User: The target is the protein TonB: MISTKKSARASIPAALAAVFLGSVGSSFAMAQEPALVKAVPPEYPRAAERRDLEGEVIVSIVVGDDGSVSSATVVSATPPGIFDTAATRAVQRWKFEPGKPATLTKKIQFKLTG
The starting binder is a nanobody, with both chains numbered sequentially: QVQLQESGGGLVQPGGSLRLSCAASGFTSDIYLMGWFRQAPGKEREFVAASITSDGSTNYADSVKGRFTISTDNAKNTVYLQMNSLNSGDTAVYYCAALPESRSDQLIGDDGFYWGQGTQVTVSS

Predicted starting complex, target first:
Amino acid sequence: MISTKKSARASIPAALAAVFLGSVGSSFAMAQEPALVKAVPPEYPRAAERRDLEGEVIVSIVVGDDGSVSSATVVSATPPGIFDTAATRAVQRWKFEPGKPATLTKKIQFKLTG
Amino acid sequence: QVQLQESGGGLVQPGGSLRLSCAASGFTSDIYLMGWFRQAPGKEREFVAASITSDGSTNYADSVKGRFTISTDNAKNTVYLQMNSLNSGDTAVYYCAALPESRSDQLIGDDGFYWGQGTQVTVSS
């Protein structure tokens, strides 16, 4: 009974959560993802804000033993070249639960507030 | 029934080259991107390169930029990784990865990708 990881409910797709929770026979495998302890929001690029551009970046994140982000690499960006650096700079300042090194893939969305 | 079949790994001298390939089959939706990750002994799996199927755009890890080139044959759902100027830090199991359109909005951890079984690349003198 090693897994005590609690997933945030706000953004988890129901189908994905059901698949992992339904795999009772391997519960400890589903709890390998470290929890995000400190989230740093990305800084919206000023040029994109002036042009009312929105987008998203998929980032591959390597989490080290101490919960820090040892690597953050753009897997894809839409549109390319606009939000890339803002996403990786923010992710590099995130902190995860220590003791669960892993590679994660996260989508960072850039939406303008009204 | 989804399958990713890798080939092209092997033993190579420092400075040498290898070309990996990976053929995808069994997908029921279009593939959004295909790419490569690698895992060296004692390390976490890390991203290497990816190509978006619709426009051919590519992204690379800094450690391979300028040395590795990803390319695709979309008619065959096949992705290639040309690896040049190999060094001992490139020794790893290389995994093919595919992200279907149906999962591109649901990336939580590694669950969005389908993975191949991996091919060993060993760089040694």

Expert: All structures and outcomes here are computed predictions, not measurements, and real binding may differ.

User: Is binding lower or higher after changing the binder's Asp110 to Asn?

Expert: Higher, by prediction, so this mutant becomes the working design. In CDR3, Asp110 grazes the target's Thr103, Leu104 and Thr105, while Asn grazes only Thr103. Removing the charge may help, but these contacts don't explain the gain.

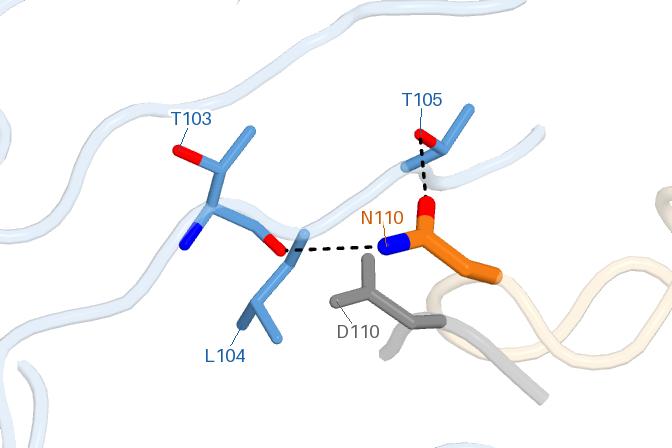
Asp110 to Asn, with the old side chain gray, the new one orange, and target residues Thr103, Leu104 and Thr105 blue. Throughout, dashed lines are the polar contacts of just the one model drawn; only those that persist from model to model count as bonds in the text.

User: Does the Ser104 to Tyr mutant outperform the working design?

Expert: Yes, it is predicted to, and it is kept. This CDR3 residue retains its backbone hydrogen bond to TonB's Lys107. Tyr adds packing against the target's Ile58 and Lys107 and a hydrogen bond to Glu56, suggesting that a polar-tipped ring suits this partly greasy, partly charged patch.

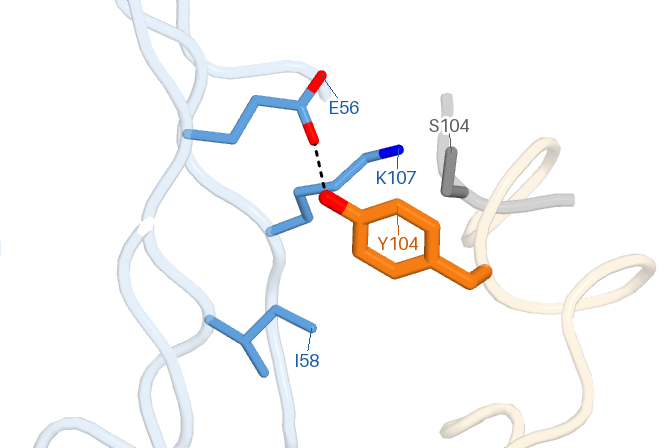
Ser104 to Tyr, beside the target's Glu56, Ile58 and Lys107.

User: How does Tyr32 to Gly compare in affinity?

Expert: Its predicted affinity falls far short. Tyr32, in CDR1, brushes TonB's Ile58, Ser76 and Thr78. Gly makes no lasting contact, and the binder's Tyr104 loses its hydrogen bond to target Glu56. The ring may help support neighboring loops.

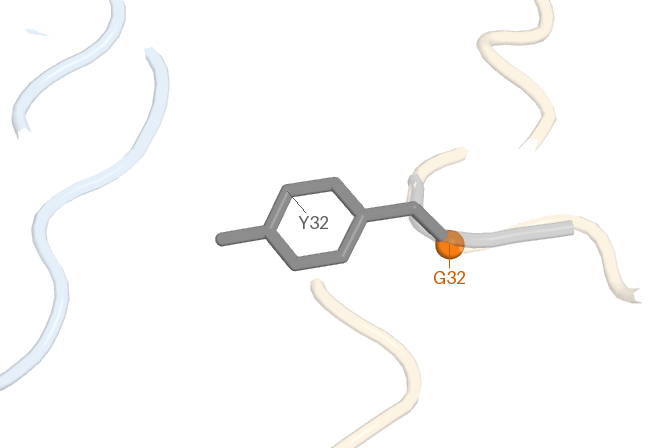
Tyr32 to Gly, with the old binder overlaid on the new pose.

User: Would Leu33 to Phe compromise the binder's hold?

Expert: Yes, severely in the model. Both CDR1 side chains rest against TonB's Val75, but with Phe the binder shifts, perhaps to accommodate the ring. A new backbone hydrogen bond between binder Gly109 and target Thr105 does not compensate.

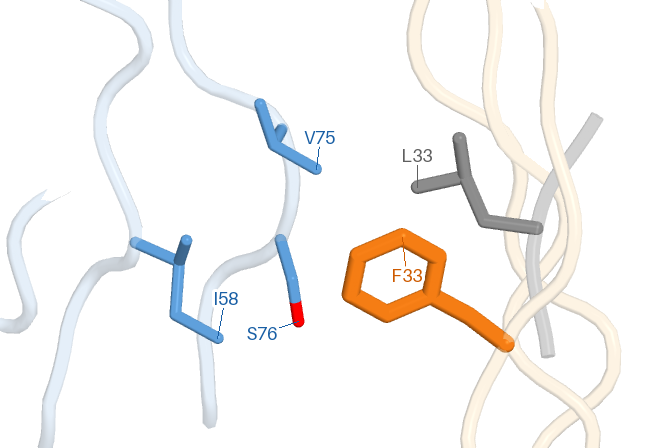
Leu33 to Phe, near the target's Ile58, Val75 and Ser76.

User: Does the Leu99 to Ala mutant bind more tightly?

Expert: No, predicted binding is far weaker. Leu99, in CDR3, only skims TonB's Ile58, yet the mutant cannot be placed reliably on the target. Leucine's bulk may brace the loop itself.

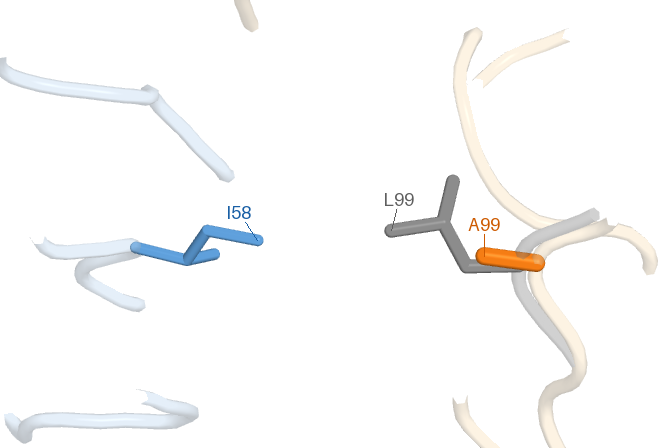
Leu99 to Ala, overlaid on the earlier pose beside target Ile58.

User: Does Ala50 to Trp reduce the hold?

Expert: Yes, the expected hold is greatly reduced. Ala50, in CDR2, just reaches TonB's Val75, and with Trp no dependable pose emerges. There is probably too little room for an indole ring.

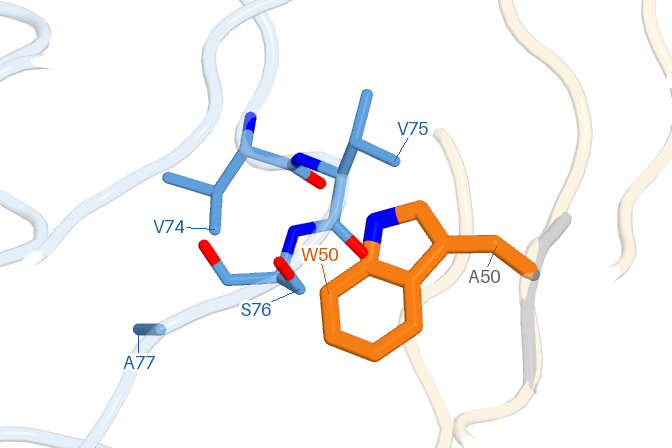
Ala50 to Trp, overlaid on the earlier pose by target residues Val74 through Ala77.

User: Is binding lower or higher after Ile108 to Lys?

Expert: Higher in the prediction, and Lys108 joins the working design. Ile108, in CDR3, lies against TonB's Gly22, whereas Lys has no consistent partner. The contacts leave the gain unexplained, though a charged side chain may suit a position open to water.

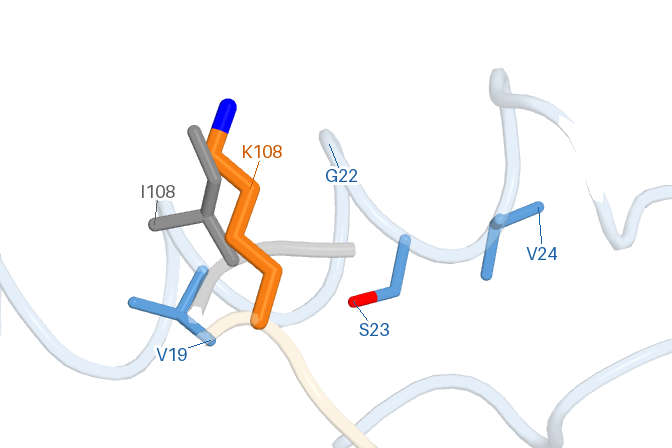
Ile108 to Lys, with the target's Val19, Gly22, Ser23 and Val24.

User: Does combining Tyr32 to Gln, Asp105 to Gly and Asn110 to Arg outperform that design?

Expert: No, it is predicted to underperform badly. In the working design, Tyr32 now hydrogen-bonds to target Thr78, Asp105's backbone to target Lys107, and Asn110 to target Thr103 and Thr105. All these bonds vanish, the binder moves, and its Asn59 leaves target Val74. No single substitution can be blamed.

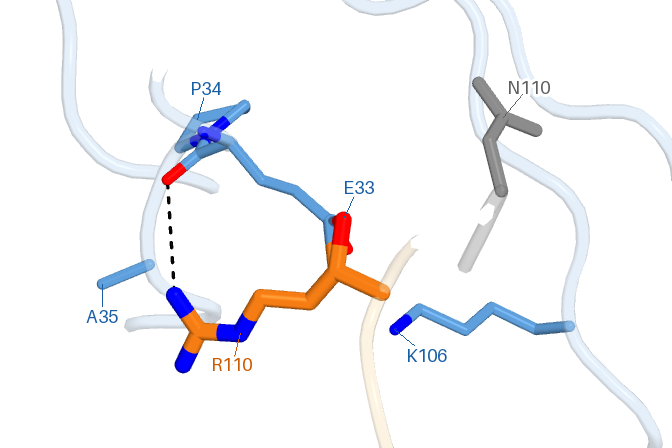
Asn110 to Arg, with the old binder overlaid on the new pose near target Glu33, Pro34, Ala35 and Lys106.

User: How does changing Tyr104 back to Ser compare?

Expert: It falls far short in computed affinity, with no trustworthy pose. Ser is presumably too small to replace the ring's packing across TonB's Glu56, Ile58 and Lys107, or its hydrogen bond to Glu56.

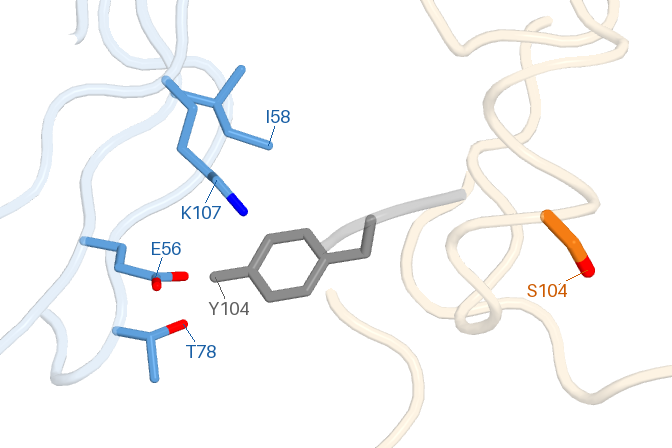
Tyr104 to Ser, overlaid on the earlier pose with target Glu56, Ile58, Thr78 and Lys107.

User: Would Asn59 to Ser, Lys108 to Gln and Gly109 to Ser together compromise the hold?

Expert: Yes, a large loss is expected. In CDR2, Ser59 preserves Asn's packing and hydrogen bond at TonB's Val75 but loses Val74. Gln108 gains a backbone hydrogen bond to target Lys106, while Ser109 loses glycine's backbone pairing with target Thr105. Their effects cannot be separated.

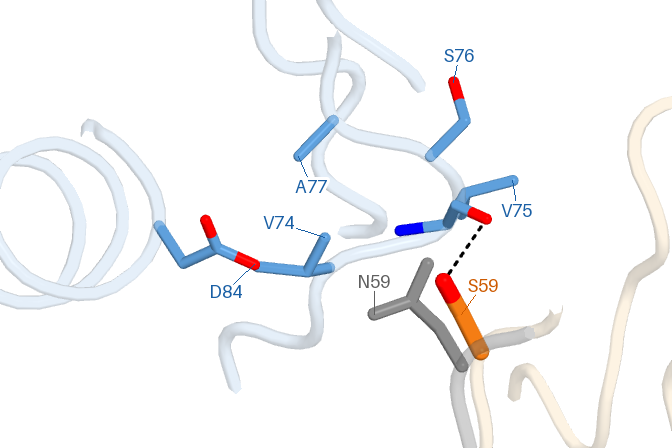
Asn59 to Ser, with target residues Val74 through Ala77 and Asp84.

User: Does the Asp55 to Glu mutant bind more tightly?

Expert: No, modelled binding is essentially unchanged, so Asp stays. This CDR2 residue only grazes TonB's Pro80, and Glu, longer but equally charged, finds no stable partner.

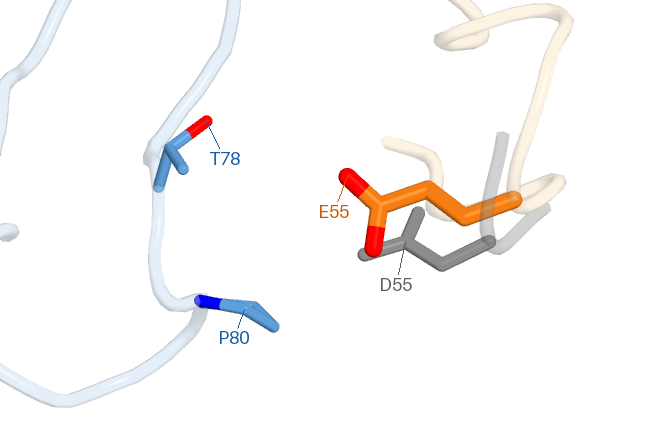
Asp55 to Glu, near the target's Thr78 and Pro80.

User: Do Tyr32 to His, Leu33 to Val and Ile52 to Lys together reduce the hold?

Expert: No, the predicted hold becomes firmer, and all three are kept. His32 hydrogen-bonds to TonB's Ser76, where Tyr bonds to Thr78. Val33 maintains the packing against target Val75, now joined by the binder's Ala50. In CDR2, Lys52 trades packing at target Ser76 for hydrogen bonds to Thr78 and the Ala77 backbone. Polar partners may suit this stretch of strand, though no substitution earns the credit alone.

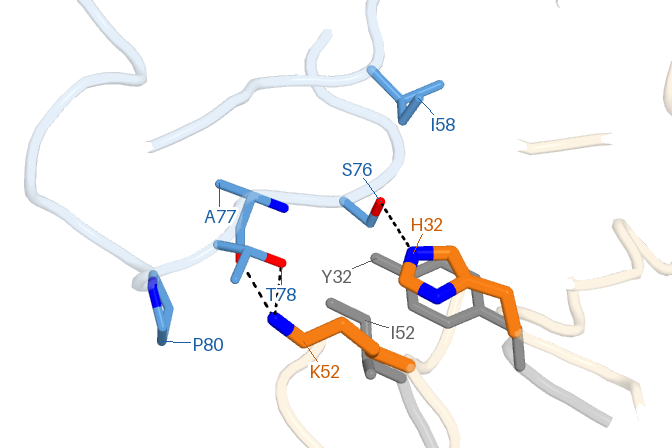
Ile52 to Lys and Tyr32 to His, with target Ile58, Ser76, Ala77, Thr78 and Pro80.

User: Is binding lower or higher after Ser57 to Leu?

Expert: Lower, by prediction. Either CDR2 side chain sits against TonB's Pro80, but with Leu the binder's Val33 loses its packing against target Val75. The extra bulk may disturb the nearby fit.

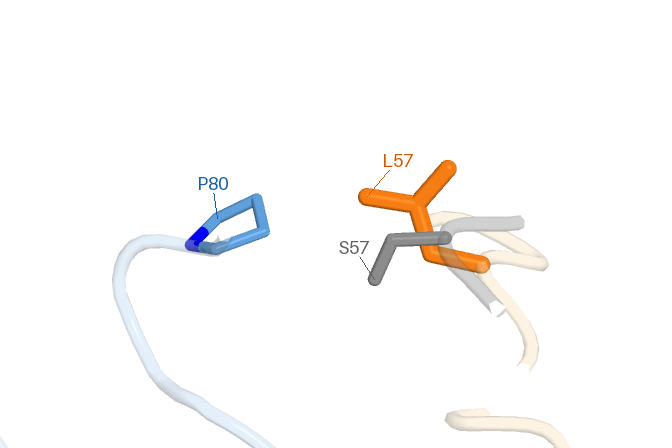
Ser57 to Leu, beside the target's Pro80.

User: Does Leu107 to Tyr outperform the working design?

Expert: No, they perform alike in the model, so Leu stays. This CDR3 residue lies against TonB's Ile58 and Lys107, and Tyr also reaches Thr105 and Lys106, hydrogen-bonding to Thr105. However, the binder's His32 loses its bond to target Ser76, and Val33 its packing against target Val75, possibly cancelling the benefit.

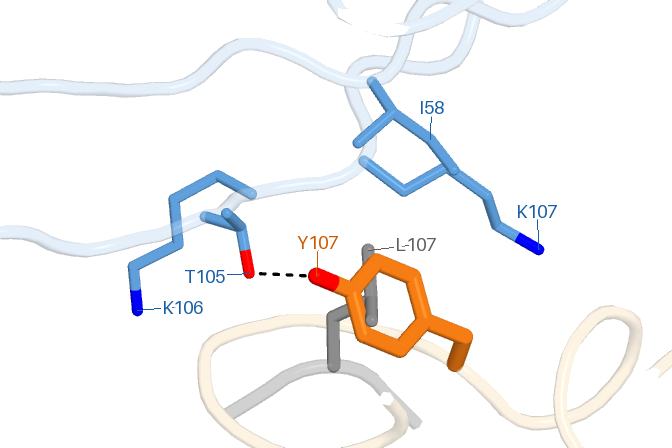
Leu107 to Tyr, with the target's Ile58, Thr105, Lys106 and Lys107.

User: How does Ala50 to Ile compare in affinity?

Expert: It is predicted to fall far short. Ile still meets TonB's Val75, but binder residues His32, Val33 and Leu107 lose their contacts with target Ser76, Val75 and Lys107, respectively. As with Trp, crowding is the likely cause.

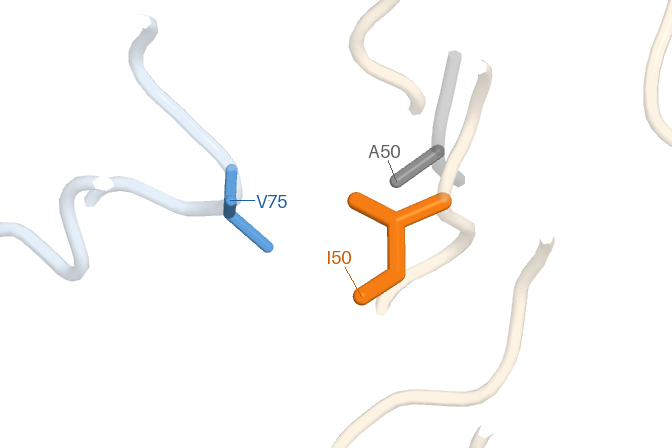
Ala50 to Ile, beside the target's Val75.

User: Would Gly109 to Glu compromise the hold?

Expert: Unlikely; the computed hold stays about the same, and Gly remains. In this design, Gly109 only brushes TonB's Glu33, Thr105 and Lys106, while Glu brushes Gly22 and Ser23 of the target, exchanging marginal contacts for others.

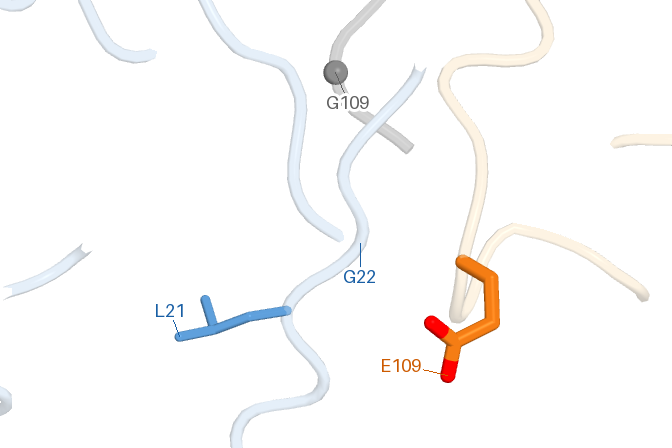
Gly109 to Glu, with the old binder overlaid on the new pose near target Leu21 and Gly22.

User: Does the Leu107 to Ala mutant bind more tightly?

Expert: No, predicted binding is essentially unchanged, and Leu is retained. Ala gives up the packing against TonB's Ile58 and Lys107. The binder also shifts, its Val33 and Tyr104 losing packing against target Val75 and Glu56, respectively. The contacts don't explain why this costs so little.

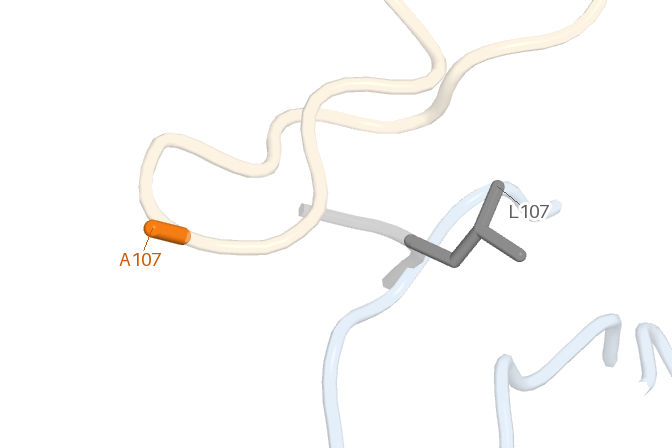
Leu107 to Ala, with the old binder overlaid on the new pose.

User: Which design is best overall?

Expert: The one carrying His32, Val33, Lys52, Tyr104, Lys108 and Asn110, predicted to bind far better than the starting nanobody: QVQLQESGGGLVQPGGSLRLSCAASGFTSDIHVMGWFRQAPGKEREFVAASKTSDGSTNYADSVKGRFTISTDNAKNTVYLQMNSLNSGDTAVYYCAALPESRYDQLKGNDGFYWGQGTQVTVSS

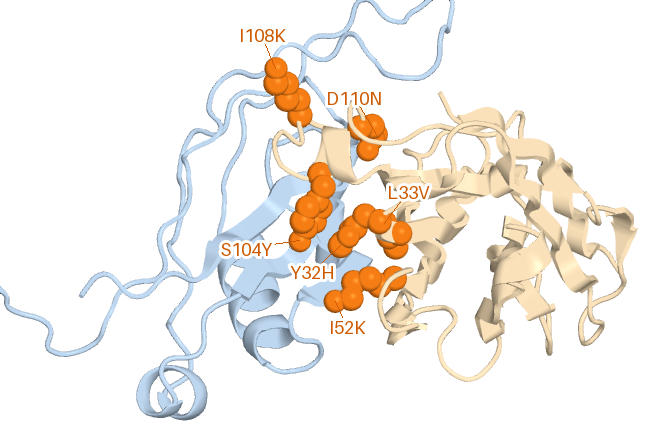
The final complex, with TonB pale blue, the binder pale orange and the substituted side chains as orange spheres.

User: What does this target want from a binder?

Expert: The predictions favor covering TonB's strands with snug packing and hydrogen bonds. The clearest preference is for the binder's Tyr104, an aromatic hydrogen-bond donor, over target Glu56, Ile58 and Lys107. Around target Val75, they favor a small Ala50 and an aliphatic residue at binder position 33, alongside Asn59. Polar His32 and Lys52, favored together with Val33, meet target Ser76 through Thr78.

Elsewhere in the binder, neutral Asn is preferred to Asp at 110, and Lys to Ile at 108. Its framework residues Glu44, Arg45 and Phe47, and Phe113 in CDR3, also contact TonB, though alternatives are untested. Binder positions 55, 107 and 109 tolerate the single substitutions tried.

The predictions disfavor adding bulk at binder positions 33, 50 and 57, and stripping the large side chains from 32, 99 and 104, even where their direct contact looks slight.